Researcher: This site on the mannitol repressor mixes greasy helical surfaces with small polar side chains and an acidic loop. How can one nanobody cover the hydrocarbon without burying polar groups unpaired?

The target is: MKELDEFIEANPHLKDFFPFLELLNKESHRGQVLISSSYLEEQLGQMLQAFFLKSPKAKKLVEGGYAPLQSFSARITTCFLLGLISEDERHDLDLIRDVRNEFAHKIHTTFETQCIASRCEQLKHQAFAEKDEVKMPAFAQFSTAATSLILHLVNRPHYVGKRRCEFQNWKY

The starting nanobody is: EVQLVESGGGVVQPGGSLRLSCVASRIIVGLTHMAWYRQTPGNQRDWLATIALNGYTRYADSVKGRFTVSRDNAKNTVYLQMNSLRPEDTALYYCRDKDHDYWGQGTLVTVSS

In silico complex, binder last:
Amino acid sequence: MKELDEFIEANPHLKDFFPFLELLNKESHRGQVLISSSYLEEQLGQMLQAFFLKSPKAKKLVEGGYAPLQSFSARITTCFLLGLISEDERHDLDLIRDVRNEFAHKIHTTFETQCIASRCEQLKHQAFAEKDEVKMPAFAQFSTAATSLILHLVNRPHYVGKRRCEFQNWKY
Amino acid sequence: EVQLVESGGGVVQPGGSLRLSCVASRIIVGLTHMAWYRQTPGNQRDWLATIALNGYTRYADSVKGRFTVSRDNAKNTVYLQMNSLRPEDTALYYCRDKDHDYWGQGTLVTVSS
Repeated sequence: MKELDEFIEANPHLKDFFPFLELLNKESHRGQVLISSSYLEEQLGQMLQAFFLKSPKAKKLVEGGYAPLQSFSARITTCFLLGLISEDERHDLDLIRDVRNEFAHKIHTTFETQCIASRCEQLKHQAFAEKDEVKMPAFAQFSTAATSLILHLVNRPHYVGKRRCEFQNWKY
Repeated sequence: EVQLVESGGGVVQPGGSLRLSCVASRIIVGLTHMAWYRQTPGNQRDWLATIALNGYTRYADSVKGRFTVSRDNAKNTVYLQMNSLRPEDTALYYCRDKDHDYWGQGTLVTVSS
């Protein structure tokens, strides 16, 4: 309590992280997939709006039913091309999106489903085994990587905002 | 500076139990992947158990069923509960932050009659 409270005081962006993680961990496997991916998708949208010029056009581009950057896929690609996420982060976000899409559209999907297990094995942000460590089950691979990405991206919009795109004076 | 401080080692009879603690400072154990290792003289450190960032645990075959890793985020502490101890469990035990490669100084466990 005291050590964590002091850490949160120095890192206020983490205030809601541990309560969120506790709630997430109580969800079913499907619930964890949908909730963690929705969080990541939202954070990417906030990063884009923190980077773009301050304008109502930025919000219209990112949010809303017809916004060009409303989809997880579009947000991942755009954040990567703007240099707002790393290649390793983009790699794992793409895999998480694919897993989310399977769980969202197919009622029988589980972490035993072969295409799910295969994608989870490719995740880079899981707790890595040394040579002798036993491989984690697919659900643990997913949950570890998703949690790690949530931690990496929880404050990213703040740092992106310090690098907000600037209006240029073009000479034609 | 990051510090990982192990404690709870000592001398115990075969079949006995010990609980090791690893108290961290300047890192938060709930935000990283933590693991336990042990080392006997003249050998490399052997991996024993990992508690992942999301709380998932894994164990080496040699200790599965006898050892349990856990953590208490409020106390910033990782534990290793060791049951049914054997003379071959005698070693220096270390905790590690696997993400940043920080190690503790170790705590000695001796299992002997």

Modeller: All structures and outcomes here are computed, with each edit's effect inferred from a predicted interface rather than measured. Numbering runs sequentially along each chain, following no antibody scheme. Each trial edits the template, meaning the best design so far.

Researcher: The first trial pairs L31H in CDR1 with Y56F in CDR2. The leucine lies against target F7, F17, F18 and L151, the tyrosine against M136, P137 and A140. Would these edits strengthen the grip?

Modeller: No, the predicted grip is far weaker, and no reliable pose emerges. Polar histidine probably suits that greasy patch poorly, but the edits' effects cannot be separated.

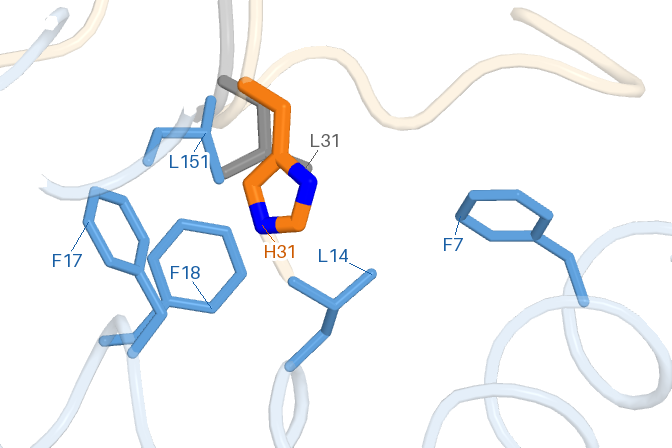
L31H beside target F7, F17, F18 and L151, with the old side chain gray, the new one orange and target residues blue. These views use one predicted model apiece and draw its polar contacts as dashes; the discussion ignores those that don't recur across predictions.

Researcher: Binder H33, in CDR1, rests on target A127 and T144. Is complex formation favoured or disfavoured by H33N?

Modeller: Strongly favoured in the prediction, so H33N enters the template. Asparagine keeps only A127. Binder W47 and T50 gain target V134 and M136, while binder Y37 switches its hydrogen bond from target E130 to E133. The smaller residue may let that loop settle better.

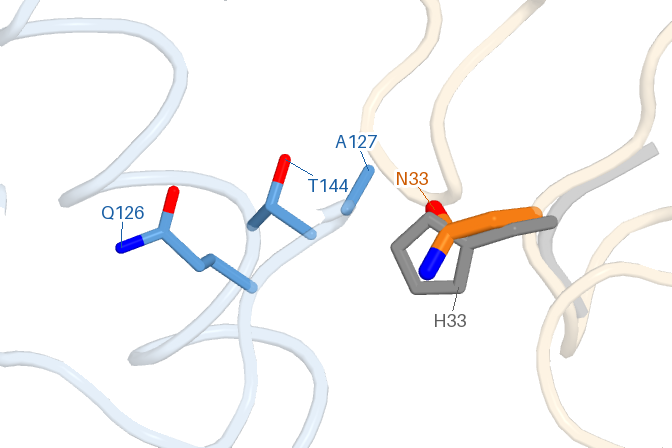
H33N beside target Q126, A127 and T144.

Researcher: In CDR2, T50 touches target M136, and N54 hydrogen-bonds to target S143 and T144. Would a variant with T50V and N54Y outcompete the template?

Modeller: No, it is predicted to lose heavily. Its placement is too uncertain for contacts to explain why, or which edit is responsible.

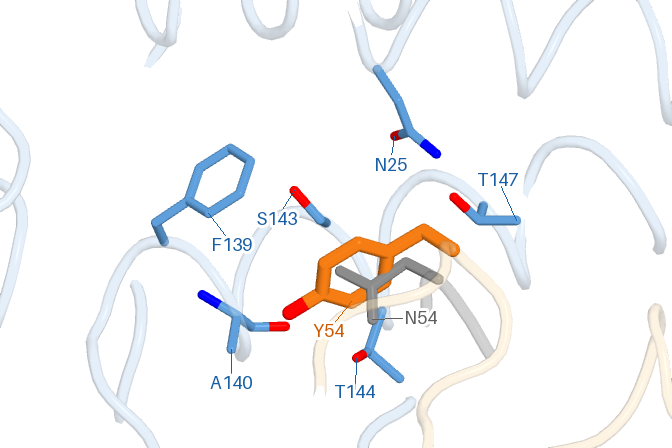
N54Y beside target N25, S143 and T144.

Researcher: In CDR1, the backbone of R26 hydrogen-bonds to target E3. Say whether R26G raises binding.

Modeller: It doesn't; predicted binding is about level, and the template keeps arginine. Glycine makes no lasting contact, suggesting that this bond contributes little.

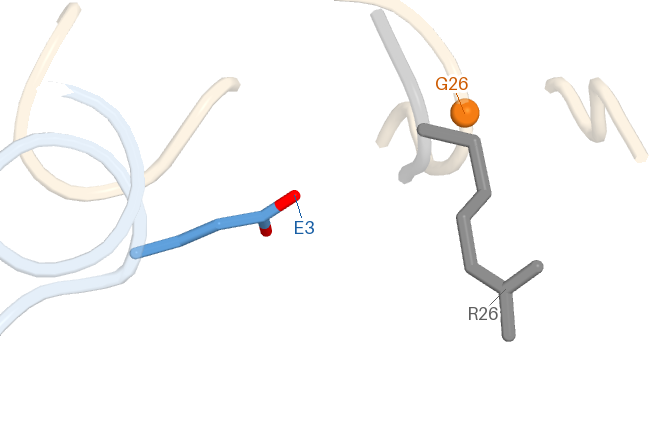
R26G beside target E3.

Researcher: Also in CDR1, I27 grazes target E3 and G30 grazes target F18. Is binding impaired by I27L with G30D?

Modeller: Yes, predicted binding is severely impaired, with no dependable pose. A carboxylate beside phenylalanine could be costly to bury, though the leucine may contribute too.

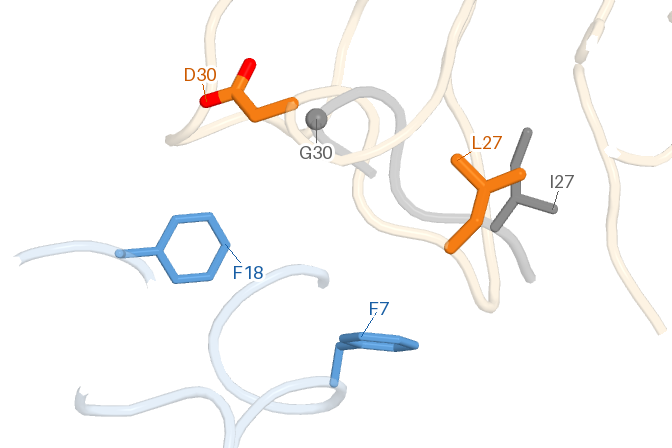
I27L and G30D beside target F7 and F18.

Researcher: Binder Y56 now lies against target F139 and A140. Does Y56N strengthen binding?

Modeller: No, modelled binding gets much weaker. Asparagine keeps A140 and hydrogen-bonds to target S143, but loses F139. The new bond apparently cannot replace the ring's broad packing surface.

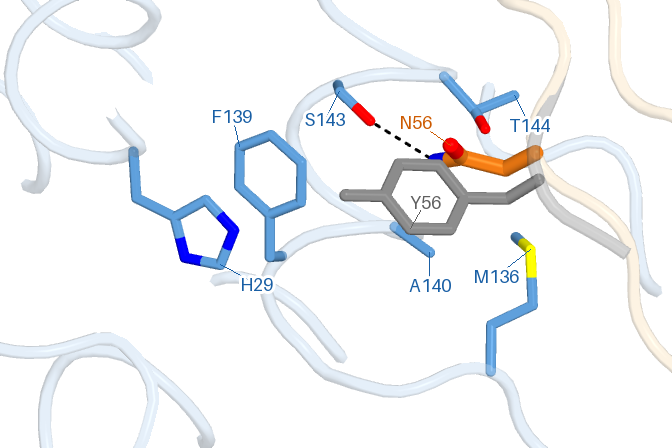
Y56N beside target F139, A140 and S143.

Researcher: R58, in CDR2, runs along the target loop from V134 to P137 and hydrogen-bonds to the K135 backbone. Would R58Y tighten the grip?

Modeller: No, the predicted grip weakens. Tyrosine retains only M136, while binder T50 loses M136 and binder Y56 loses target F139. A rigid ring may fit this loop less readily than a flexible chain.

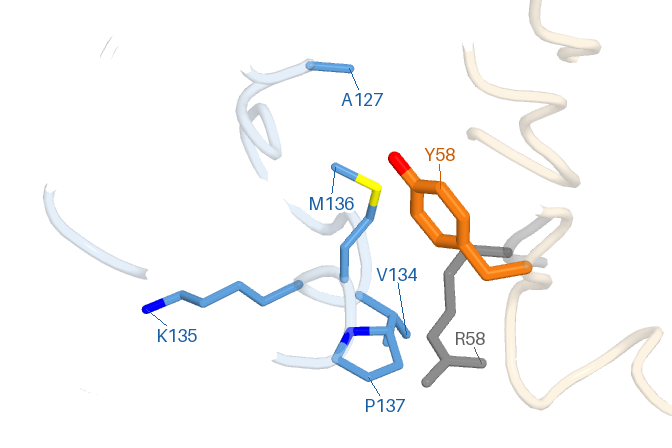
R58Y beside target V134, K135, M136 and P137.

Researcher: Back to binder N54, bonded to target S143 and T144. Is complex formation favoured or disfavoured by N54Y alone?

Modeller: Strongly disfavoured, by prediction. Tyrosine contacts target A140, S143 and T144, and its backbone bonds to target N25, but both original hydrogen bonds disappear. Covering those hydroxyls without pairing them is probably costly. This edit could account for the earlier loss without help from T50V.

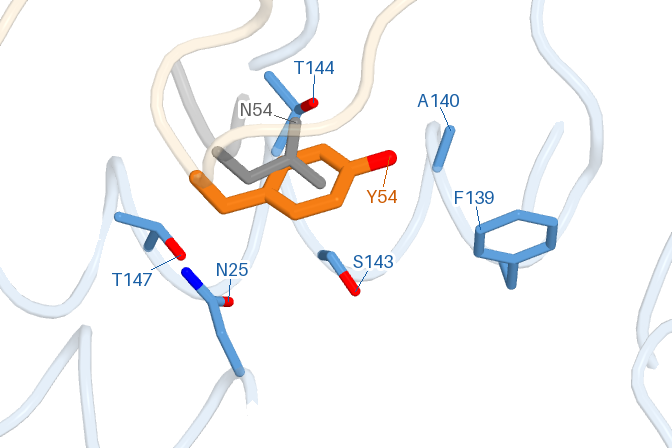
N54Y beside target N25, A140, S143 and T144.

Researcher: R58A removes most of the binder arginine that follows target V134 to P137. Would this variant outcompete the template?

Modeller: Yes, the prediction suggests it would, and R58A is carried forward. Alanine touches target F128 and M136, while binder T50, A52 and L53 gain target F128, T144 and L151, respectively. Given the tyrosine result, small size seems to matter, perhaps letting CDR2 sit closer.

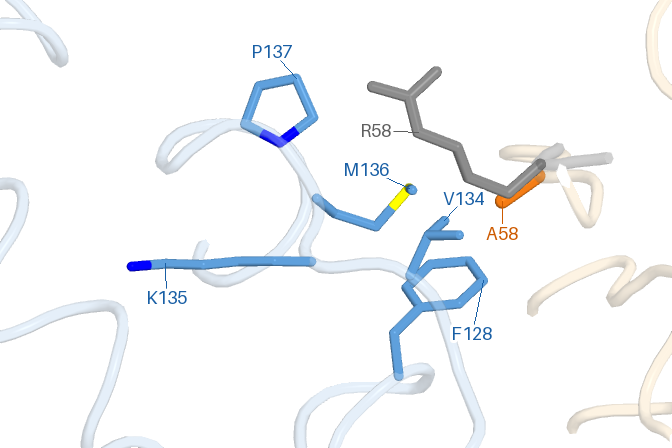
R58A beside target F128, K135 and M136.

Researcher: Binder N54 now bonds to target S143 and, through its backbone, N25, while resting against T144 and T147. Say whether N54D raises binding.

Modeller: It doesn't; it lowers predicted binding. Aspartate keeps those contacts and even adds a bond to the T144 backbone, so the contacts don't explain the loss. Stripping water from a charged group may cost more than the bonds repay.

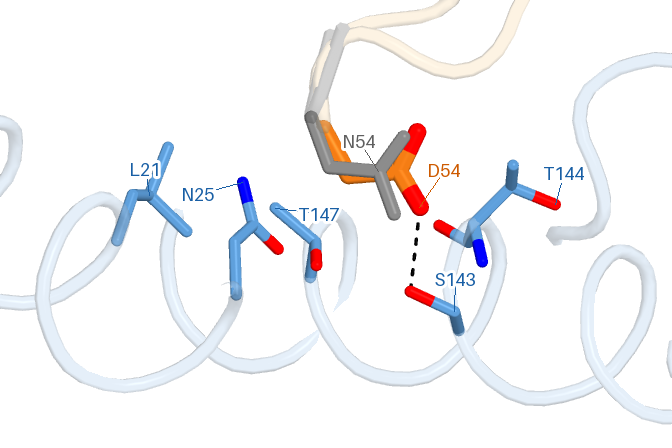
N54D beside target N25, S143, T144 and T147.

Researcher: In this template, binder Y56 nestles among target F128, M136, F139 and A140. Is binding impaired by Y56D?

Modeller: Yes, computed binding falls sharply. Aspartate touches target F128 and T144 and bonds to S143, but gives up M136, F139 and A140. As with asparagine, a short polar group seems a poor substitute for the ring.

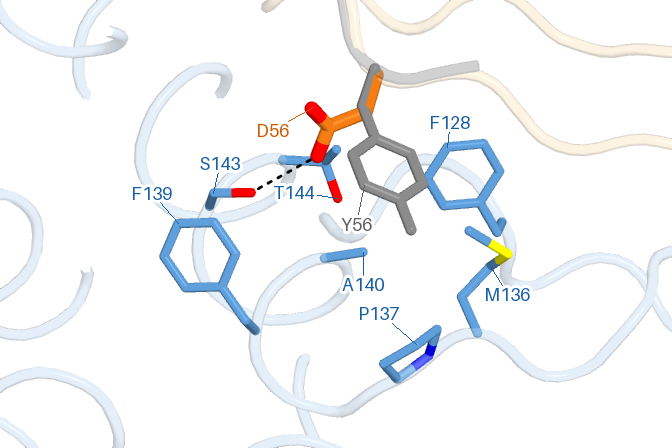
Y56D beside target F128, M136, F139 and S143.

Researcher: Neither V29 nor T32 in CDR1 makes a persistent target contact. Does V29L with T32G strengthen binding?

Modeller: Yes, predicted binding strengthens, and both edits join the template. Leucine reaches target F7, L14 and F17, while glycine brushes L151. Binder I27 gains target E3 and F7 as binder I28 loses its packing, and binder N33 bonds to the target H125 backbone. Leucine's extra reach may fill the greasy patch while glycine lets the loop adjust, but neither can be credited alone.

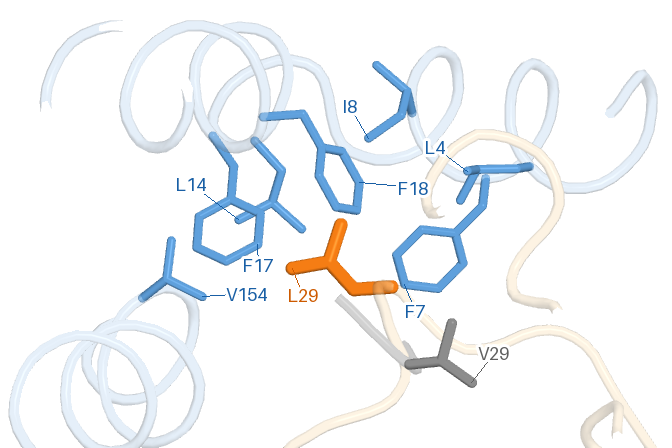
V29L beside target F7, L14 and F17, with the old binder laid onto the new pose.

Researcher: Binder I28 now only skims target L4. Would I28V strengthen the grip?

Modeller: No, the modelled grip weakens. Valine lightly touches target N11 and H13, and binder L29 loses target F7, L14 and F17. Isoleucine may help position its neighbour despite making little contact itself.

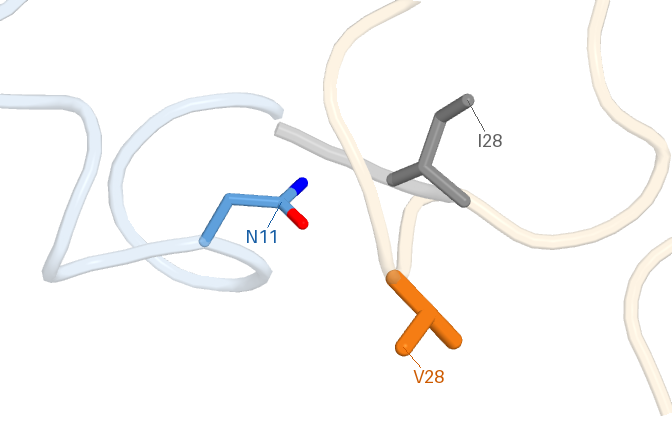
I28V beside target N11.

Researcher: Binder N54 still bonds to target N25 and S143, and binder Y56 covers target F128, F139, A140 and T144. Is complex formation favoured or disfavoured by N54D with Y56Q?

Modeller: The prediction has it heavily disfavoured. Both new residues bond to S143, but aspartate loses its other contacts, and glutamine's packing shrinks to F128 and A140. Added charge and lost aromatic surface may both contribute.

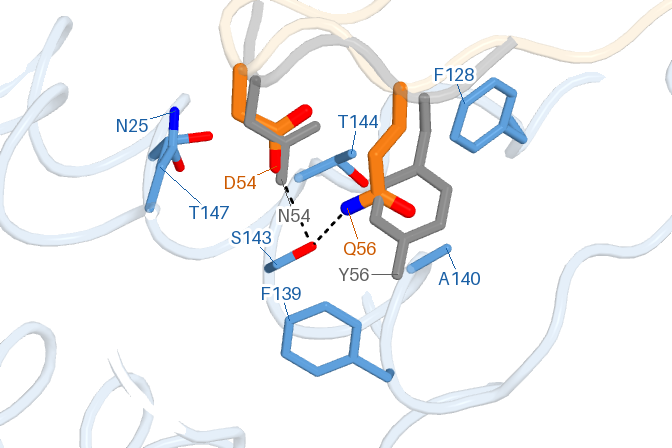
N54D and Y56Q beside target N25, F128, F139 and S143.

Researcher: In CDR1, I28 skims target L4, and G30 lies just within reach of target F18 and L151. Would a variant with I28Y and G30W outcompete the template?

Modeller: No, it is expected to lose. Tyrosine only brushes target F7 and N11. Tryptophan spreads over target F7, L14, F17, F18 and L151, but binder L29 loses F7 and L14. The big ring may compete for a surface already occupied, though its effect isn't isolated.

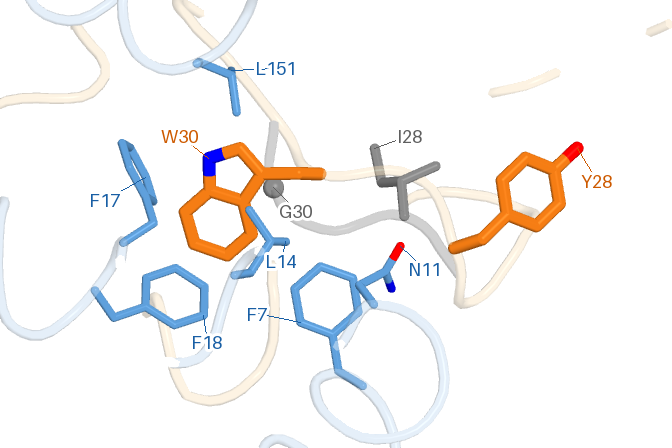
I28Y and G30W beside target F7, N11, L14, F17 and F18.

Researcher: Take N54P with D99S. The asparagine bonds to target N25 and S143, and the aspartate, in CDR3, to target S148 and H152. Is binding impaired?

Modeller: Yes, greatly, according to the prediction. The binder shifts, with proline against target N25 and F139 and serine only grazing Q126, F128 and T144. Both positions lose their hydrogen bonds. Proline has no hydrogen-bond donor and serine has less reach than aspartate, so either could be responsible.

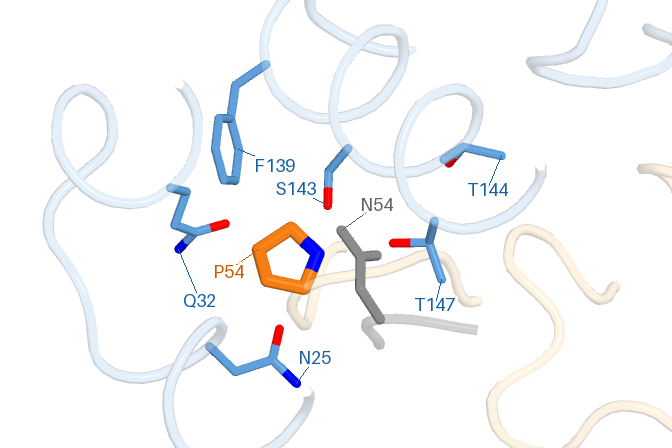
N54P beside target N25, F139 and S143.

Researcher: With the template's CDR1 remodelled, binder Y56 sits on target F128, F139, A140 and T144. Does Y56D strengthen binding in this setting?

Modeller: No, predicted binding is again much weaker. Aspartate scarcely reaches A140, the pose moves, and binder L29 loses target F7 and L14. The ring may therefore help orient the whole nanobody.

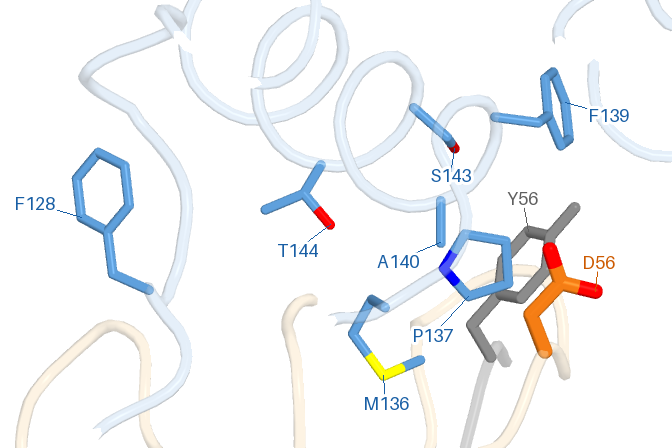
Y56D beside target F128, F139, A140 and T144.

Researcher: Which design comes out best overall?

Modeller: The one carrying V29L, T32G, H33N and R58A. It is predicted to bind far better than the start, with a confidently modelled interface.

Its sequence is: EVQLVESGGGVVQPGGSLRLSCVASRIILGLGNMAWYRQTPGNQRDWLATIALNGYTAYADSVKGRFTVSRDNAKNTVYLQMNSLRPEDTALYYCRDKDHDYWGQGTLVTVSS

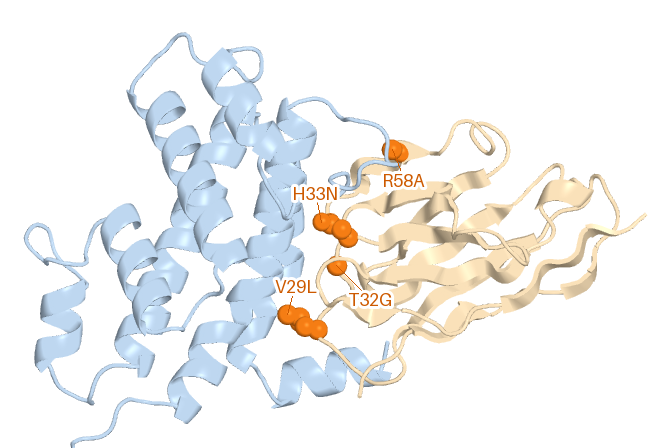
The final complex, with the target pale blue, the binder pale orange and side chains that differ from the start as orange spheres.

Researcher: What does this target want from a binder?

Modeller: The predictions favour aliphatic side chains on its greasy helices: binder I27 and L29 around target F7, and binder L53 against target L21, T147 and L151. In CDR2, they favour neutral N54 hydrogen-bonding to target N25 and S143, and aromatic Y56 against target F128 and F139. Near target A127 and F128, smaller binder residues do better, with asparagine at 33 and alanine at 58.

CDR3 supplies the charged partners. Its R96 and K98 form salt bridges with target E130 and E133, and its D99 bonds to target S148 and H152, although no trial isolates their worth.

The predictions argue against charge or bulk at binder position 54, polar residues without a ring at 56, tyrosine at 58, and CDR1 edits that dislodge L29. They also suggest keeping binder L31 hydrophobic and G30 small, though that evidence comes only from paired edits. An added hydrogen bond seems a poor trade here if it buries a charge or sacrifices aromatic packing.